# Shaping a minibinder for a SpoU-type methyltransferase surface

This site posed a problem of mixed chemistry. Exposed leucine and isoleucine side chains, which favor being covered, lay among arginines, tyrosines and histidines, whose polar groups need either water or a suitable partner. The surface belonged to a tRNA/rRNA methyltransferase SpoU type domain-containing protein from unclassified Candidatus Saccharibacteria, and the binder was a helical miniprotein of 71 residues.

Target sequence: MLYNRLVKKLRLIIHNVRSTYNVGSLLRTSDGLGVEKVYMTGYTPYPQVKNDRRLPHLQQSISRRIHKTALGAEDTVVCEHQPDIKILISKLQKSGFQVVALEQTAQAKNIIDFKLNNDTALIVGEEISGLEPEIVAMTDWQLEIPMLGQKESFNVAVAAAIALYHLRYK

Starting binder: KLKLSNDQKSIFYFLRDEDKEDNGGNEDWIEFLDADELDSPDEILDLAESAKDPELKQLFYQFIEEVRRSQ

Structure prediction before any mutation:
């Protein structure tokens, strides 16, 4: 469709996420929202790849666990393991992507005020600790989802879904 | 503290989550285990000893040996 030719690209960087359940959920959301590529960085678990150097039985078990929440999205979404997020951020910026952290910082914009003007790669971080300040400092923008209740944050997969939906459709 | 690679941390968190599920998802002490806070392979051995599934135990022992060799 003509609209799809003009839509800005979205990519997701899943950095140091611990849980295979969160990774699978993020992949399912990525498929549903037209995220063109997902990167697993740092120690984020990732589906089986060609010439996988991980122990085969462990990799097969990890892939089955990711499948429990991804439900096949791990096969429809383009996935890439990139162990060094700093190299990845630099490559994306050089290729014209804005790199955006989903993180509550002093400089973060409210997600509702952010408009998708460029091809964008969104970074989500570790379930408990979030993103390292050094990584946040390399990003072009930080976005936050304001919390109006008693909880201080969302689950990472939930936060990513809210942010990706906004970026895709707003 | 143990020096774990990113792949080893990924495996540790996977095995931790499998052990929690094997124990019915109610073992709060498992959630305290942070890969960056581990002092020795013996702390991973505690997870292996709590696992009920024999295949899961074997995965833990294989992982512990890999960690010991990498130190």
């Amino acid at each position: 469709m003509l609209y799809n030719r003009l839509v800005k690209k979205l990519r997701l960087i899943i950095h140091n996420v611990r849980s295979t359940y969160n990774v699978g959920s993020l992949l399912r959301t990525s498929d549903g929202l037209g995220v063109e590529k997902v990167y697993m960085t740092g120690y984020t678990p990732y589906p089986q790849v060609k010439n996988d150097r991980r122990l085969p039985h462990l990799q097969q078990s990890i892939s089955r666990r990711i499948h429990k929440t991804a439900l096949g999205a791990e096969d429809t979404v383009v996935c890439e393991h990139q162990p060094d997020i700093k190299i990845l951020i630099s490559k994306l910026q050089k290729s014209g992507f804005q790199v955006v952290a989903l993180e509550q910082t002093a400089q973060a914009k409210n997600i509702i005020d952010f408009k998708l003007n460029n091809d964008t790669a969104l970074i989500v971080g570790e379930e408990i600790s979030g993103l390292e300040p050094e990584i946040v400092a390399m990003t072009d923008w930080q976005l936050e989802i304001p919390m109006l209740g008693q909880k201080e944050s969302f689950n990472v997969a939930v936060a990513a879904a809210i942010a990706l939906y906004h970026l895709r459709y707003k | 503290k143990l020096k774990l690679s990113n792949d080893q941390k990924s495996i540790f968190y996977f095995l931790r989550d499998e052990d929690k599920e094997d124990n019915g998802g109610n073992e709060d002490w498992i959630e305290f285990l942070d890969a960056d806070e581990l002092d020795s392979p013996d702390e991973i051995l505690d997870l292996a000893e709590s696992a009920k599934d024999p295949e899961l135990k074997q995965l833990f022992y294989q992982f512990i040996e890999e960690v010991r060799r990498s130190q």

All structures and binding effects described here came from a structure prediction model, not from measurements at the bench.

In the starting model, binder helix 1 ran across the target's Tyr43 loop, its Arg18 and the helix bearing Leu58, Ile62 and Arg65. Binder helix 4 met target His57 and Leu58. Each mutation was made in the binder, on the best design so far, and judged against that design.

## 1. p.Gln62Glu

The mutation p.Gln62Glu, in helix 4, was predicted to strengthen binding and was carried forward. Glutamine had made no lasting contact with the target, whereas glutamate formed a hydrogen bond to target His57. The two side chains have almost the same reach, so the gain probably came from the carboxylate, a stronger acceptor for a histidine NH than an amide is.

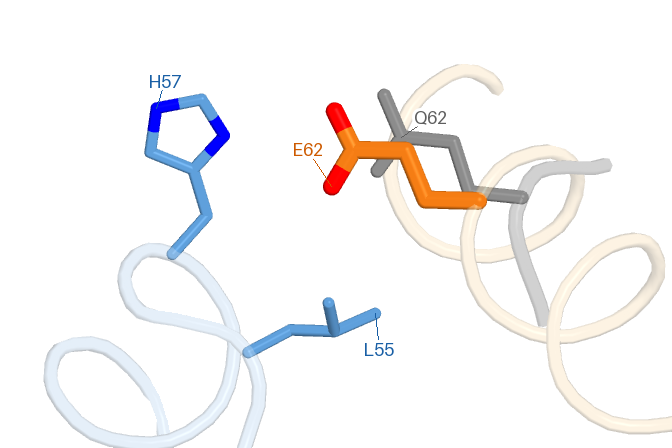
Binder p.Gln62Glu beside target Leu55 and His57, with the old side chain gray, the new one orange and target residues blue. Each close-up shows one of several predicted models, with close polar atoms joined by dashes; the text follows the consensus of the predictions, so the two can differ.

## 2. p.Phe63Met

With p.Phe63Met, also in helix 4, the variant ranked lower and was dropped. Phenylalanine had only grazed target Leu58, and the methionine variant could not be placed on the target with confidence. One possible reading is that the rigid ring helped seat helix 4 in a way that a flexible chain could not.

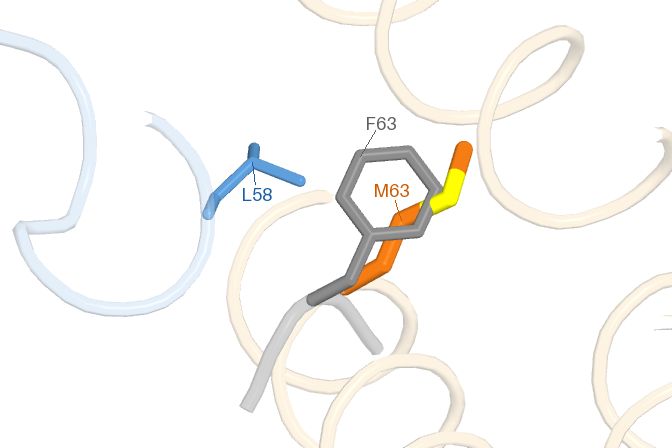
Binder p.Phe63Met shown with target Leu58.

## 3. p.Asp19Leu

The helix 1 mutation p.Asp19Leu scored far above the best design so far and was kept. Neither residue had a steady contact with the target, so the contacts did not explain this large gain. Leucine favors a helical backbone much more than aspartate does, and it may have steadied the helix that supplied most of the interface.

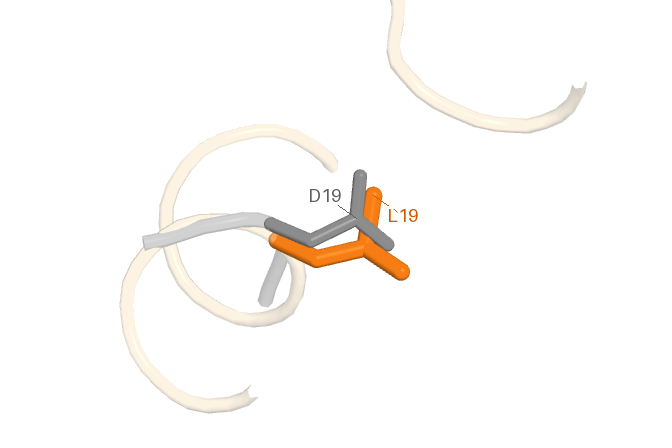
Binder p.Asp19Leu, with no target residue near enough to draw.

## 4. p.Ser50Leu

In helix 3, p.Ser50Leu was predicted to weaken binding, so serine stayed. The position did not engage the target before or after, which left the cause unclear. The larger side chain may have fitted poorly within the binder's own fold.

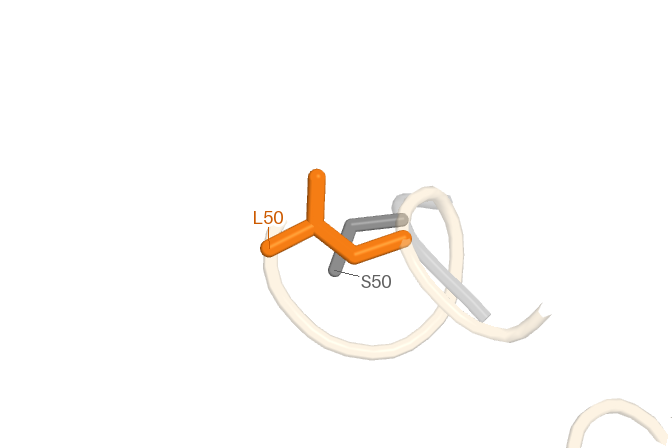
Binder p.Ser50Leu, too far from the target for any of its residues to appear.

## 5. p.Leu59Phe

The variant carrying p.Leu59Phe ranked far lower and was discarded. This helix 4 leucine had rested against target His57 and Leu58. Phenylalanine met the same residues, and binder Phe14 even picked up contact with target Leu58. Because the partners at position 59 were unchanged, shape was the likelier problem: a broad, flat ring may not have nested where the branched leucine did.

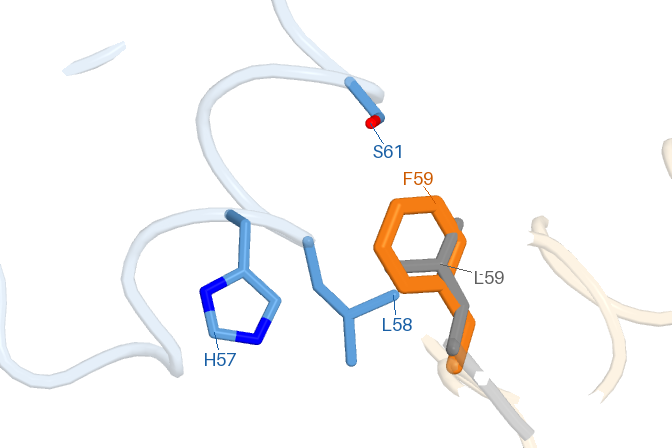
Binder p.Leu59Phe near target His57, Leu58 and Ser61.

## 6. p.Ser10Ile

Introducing p.Ser10Ile into helix 1 was predicted to diminish binding, and serine was retained. Serine had leaned on target Tyr43 and hydrogen-bonded to its backbone. Isoleucine spread across target Tyr43, Thr44, Pro45 and Tyr46 but had no hydroxyl to offer. The wider nonpolar contact apparently did not repay the cost of depriving a backbone group of its partner.

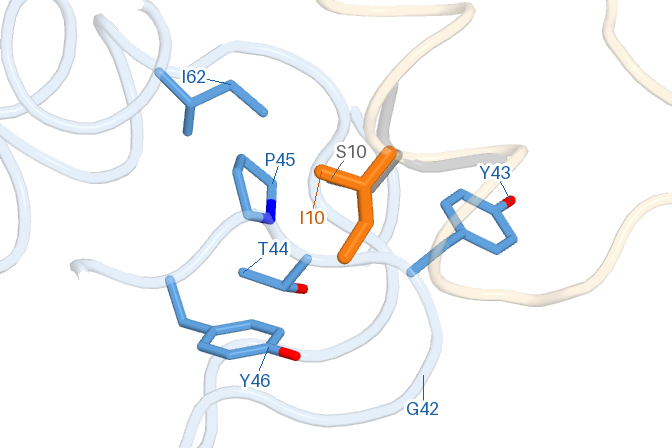
Binder p.Ser10Ile with the target loop from Gly42 to Tyr46 and target Ile62.

## 7. p.Tyr13Glu

The p.Tyr13Glu variant scored far below the best design so far and went no further. From helix 1, tyrosine had hydrogen-bonded to target Arg18 while lying against both Arg18 and Tyr43. Glutamate might seem a natural partner for arginine, but the variant yielded no reliable bound arrangement. The ring's reach and flat surface were probably worth more here than an opposite charge.

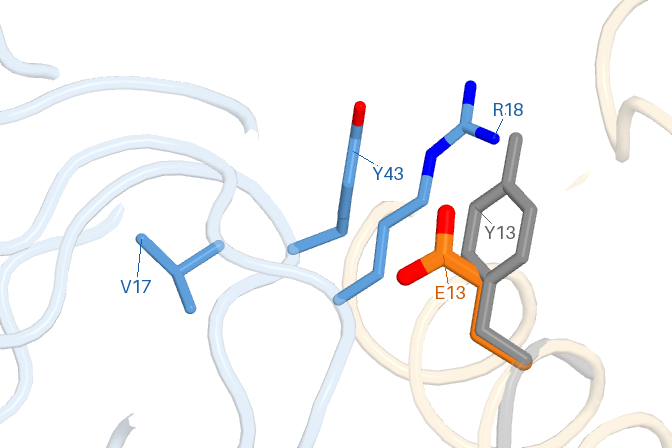
Binder p.Tyr13Glu, laid onto the earlier design's pose, with target Val17, Arg18 and Tyr43.

## 8. p.Phe63Thr

Back in helix 4, p.Phe63Thr was predicted to weaken binding greatly and was rejected. Threonine, like phenylalanine, only brushed target Leu58. Elsewhere, binder Glu66 lost its contact with target Leu55, while binder Phe14 gained one with target Leu58. A small, beta-branched residue may have shifted the helix, and together with the methionine result this suggested a structural role for the ring.

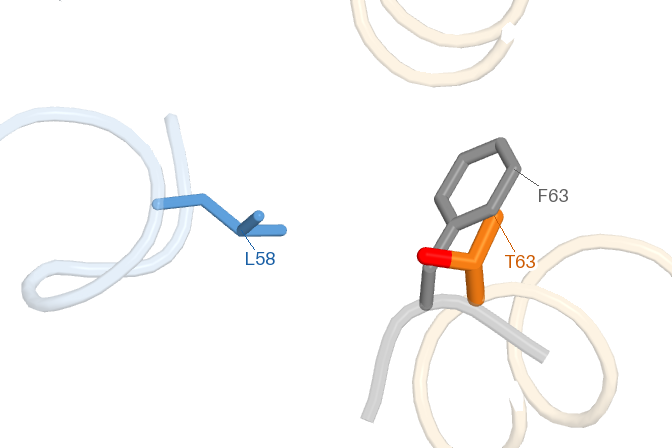
Binder p.Phe63Thr alongside target Leu58.

## 9. p.Glu62Tyr

With p.Glu62Tyr, the design ranked lower, so glutamate remained. Tyrosine lay against target His57 but did not reproduce the hydrogen bond, and the salt bridge from binder Asp34 to target Arg18 also disappeared. Ring contact seemed a poor exchange for the polar bond, although the more distant loss could have contributed.

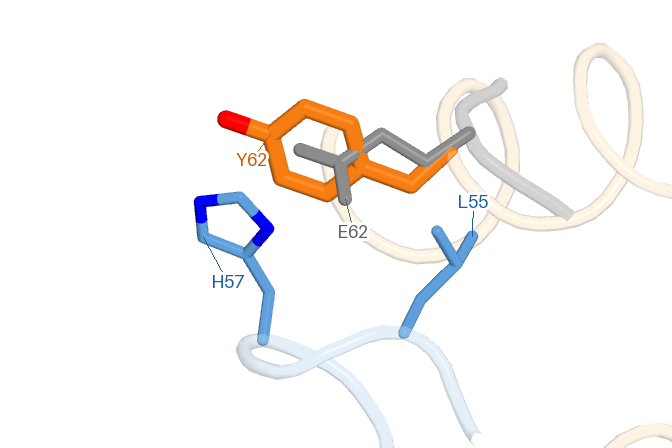
Binder p.Glu62Tyr near target Leu55 and His57.

## 10. p.Glu62Val

The mutation p.Glu62Val was predicted to diminish binding and was not adopted. The hydrogen bond to target His57 gave way to faint contacts with target Leu55 and Leu58. Valine has no polar side-chain group for the histidine, and it was probably too short to cover those leucines usefully.

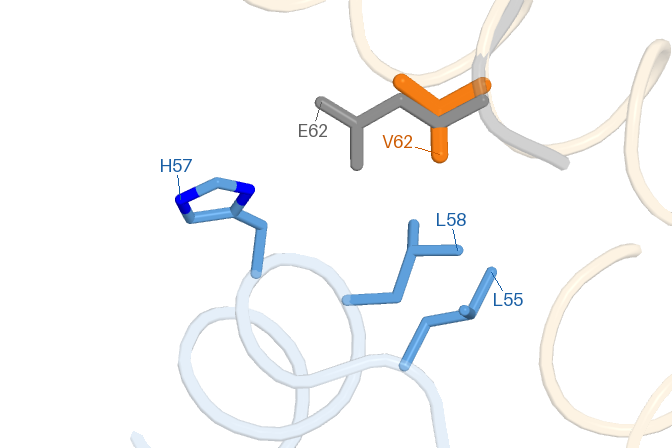
Binder p.Glu62Val with target Leu55, His57 and Leu58.

## 11. p.Ile11Ser

In helix 1, p.Ile11Ser was predicted to boost binding, and it joined p.Asp19Leu/p.Gln62Glu in the best design so far. Isoleucine had sat against target Leu58, whereas serine only skimmed target Leu58 and Ile62. Meanwhile, binder Phe14 and Phe63 both gained contact with that leucine. The smaller residue may have made room for the rings to settle around it. The Phe14 contact alone was unlikely to be the reason, since it had also appeared in variants 5 and 8.

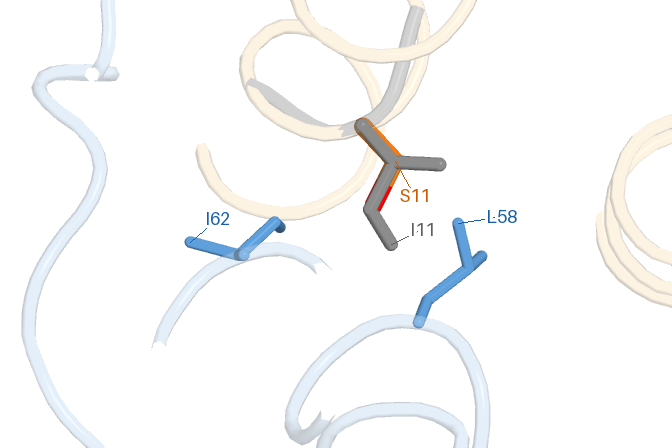
Binder p.Ile11Ser beside target Leu58 and Ile62.

## 12. p.Glu62Phe

The p.Glu62Phe variant scored below the best design so far and was set aside. In this background, glutamate both rested against target His57 and hydrogen-bonded to it. Phenylalanine kept only the surface contact, which again pointed to the polar bond as the valuable part.

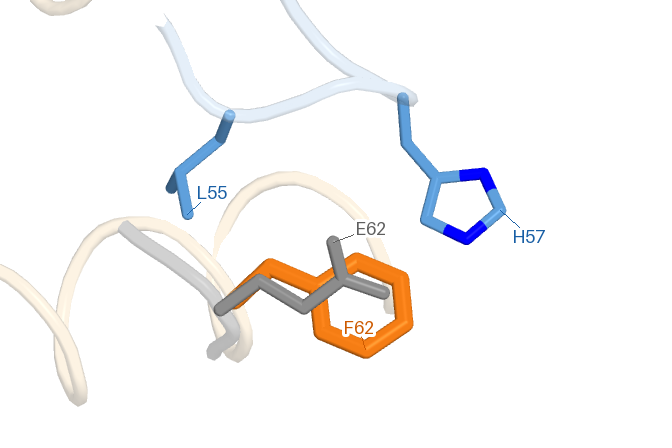
Binder p.Glu62Phe shown with target Leu55 and His57.

## 13. p.Lys20Tyr

Predicted binding was essentially unchanged by p.Lys20Tyr, and lysine stayed. Neither side chain made a persistent target contact from this part of helix 1. Although it adjoined the influential position 19, it pointed about 100 degrees around the helix, presumably into more tolerant surroundings.

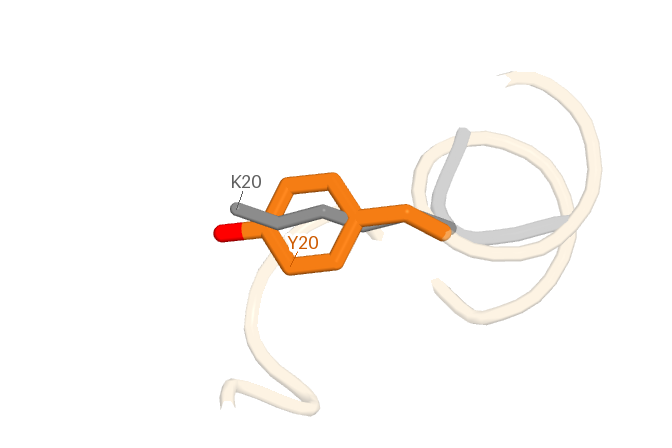
Binder p.Lys20Tyr, with no target residue within drawing range.

## 14. p.Phe32Asp

The helix 2 variant p.Phe32Asp ranked about level with the best design so far and was not carried forward. Trading an aromatic ring for a small acid is chemically drastic, but neither residue engaged the target. The modelled interface apparently did not depend on this ring.

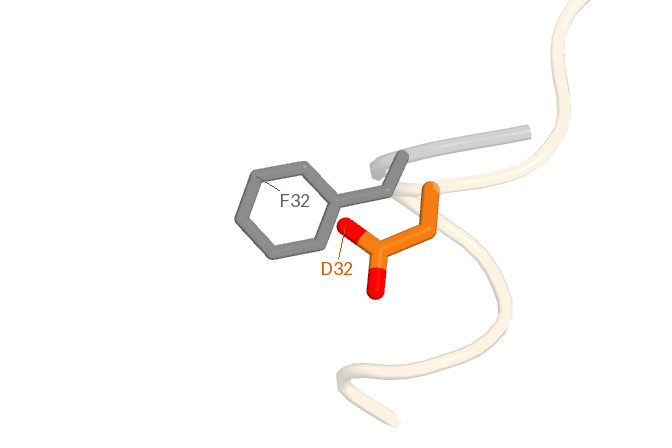
Binder p.Phe32Asp, with no target residue close enough to show.

## 15. p.Arg16His

With p.Arg16His, the design scored about the same, so arginine was left in helix 1. It had placed a positive charge near target Arg18, and histidine removed that pairing without forming a steady contact of its own. Any repulsion may have been mild, since long, flexible side chains can turn aside and be screened by water.

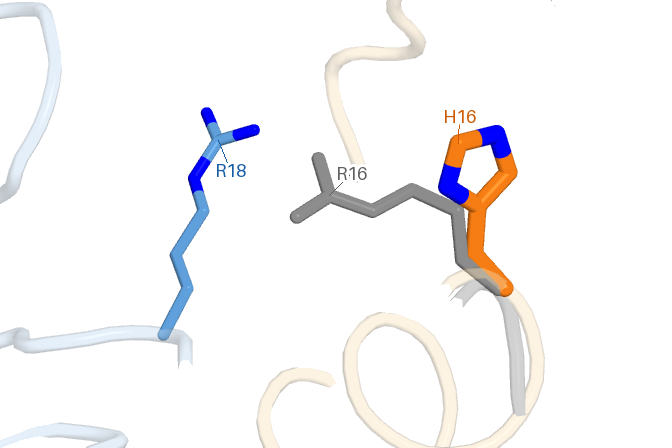
Binder p.Arg16His near target Arg18.

## 16. p.Glu62Asn

The mutation p.Glu62Asn was predicted to weaken binding and was dropped. Asparagine lost both the hydrogen bond and the surface contact with target His57, making only glancing contact with target Leu55. Binder Asp7 also ceased to lie against target Tyr46. Polarity alone seemed insufficient: asparagine lacked glutamate's reach and charge, and the original glutamine had offered the reach without the charge.

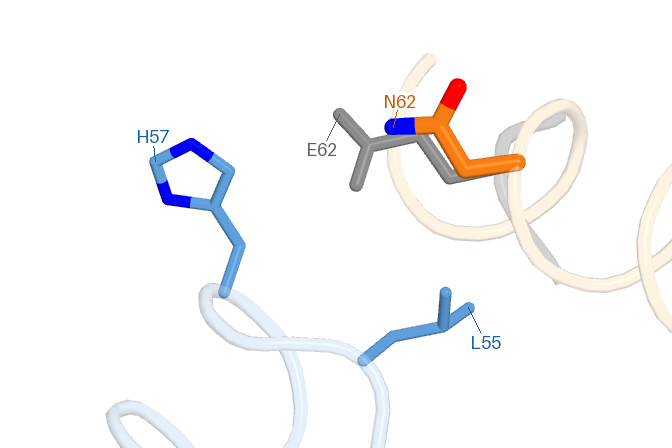
Binder p.Glu62Asn alongside target Leu55 and His57.

## 17. p.Ser10Ile

Repeated on the binder that now carried Ser11, p.Ser10Ile again ranked lower and was not kept. Isoleucine once more covered target Tyr43 through Tyr46 at the expense of the hydrogen bond to the Tyr43 backbone. This time binder Asp7 also lost its packing against target Tyr46. The same outcome in both backgrounds supported a preference for a small, hydrogen-bonding side chain.

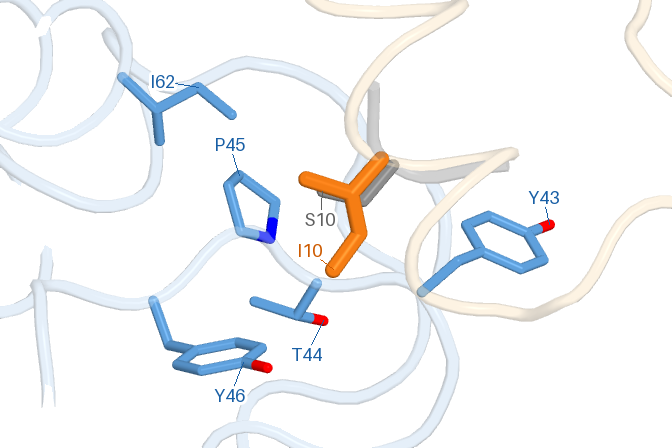
Binder p.Ser10Ile with target Tyr43, Thr44, Pro45, Tyr46 and Ile62.

## The best design and what the target favored

The best design overall was variant 11, carrying p.Ile11Ser/p.Asp19Leu/p.Gln62Glu. It ranked far higher than the start, and its interface was predicted with confidence.

Final binder: KLKLSNDQKSSFYFLRDELKEDNGGNEDWIEFLDADELDSPDEILDLAESAKDPELKQLFYEFIEEVRRSQ

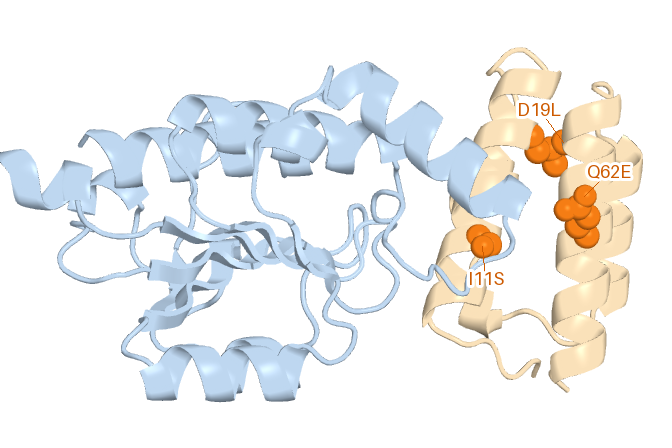
The whole final complex, with the target pale blue, the binder pale orange and side chains that differ from the start as orange spheres.

The predictions favored a closely fitted nonpolar cluster around target Leu58, built from binder Phe14, Leu15, Leu59 and Phe63. Leucine was preferred to phenylalanine at binder position 59, phenylalanine to methionine or threonine at 63, and serine to isoleucine at nearby 11. Outside the direct contacts, leucine was strongly preferred to aspartate at 19, possibly for helix stability.

Around that cluster, the models favored specific polar partners: binder Ser10 for the target Tyr43 backbone, binder Tyr13 for target Arg18, and binder Glu62 for target His57. Binder Glu18 and Glu21 also formed salt bridges with target Arg65, and binder Asp7 and Glu21 hydrogen-bonded to target Tyr46 and Tyr21, respectively, although those binder positions were never varied.

The predictions argued against exchanging the hydrogen bonds at binder positions 10 and 62 for nonpolar surface, replacing the ring at 13 with a simple opposite charge, or crowding the space around target Leu58.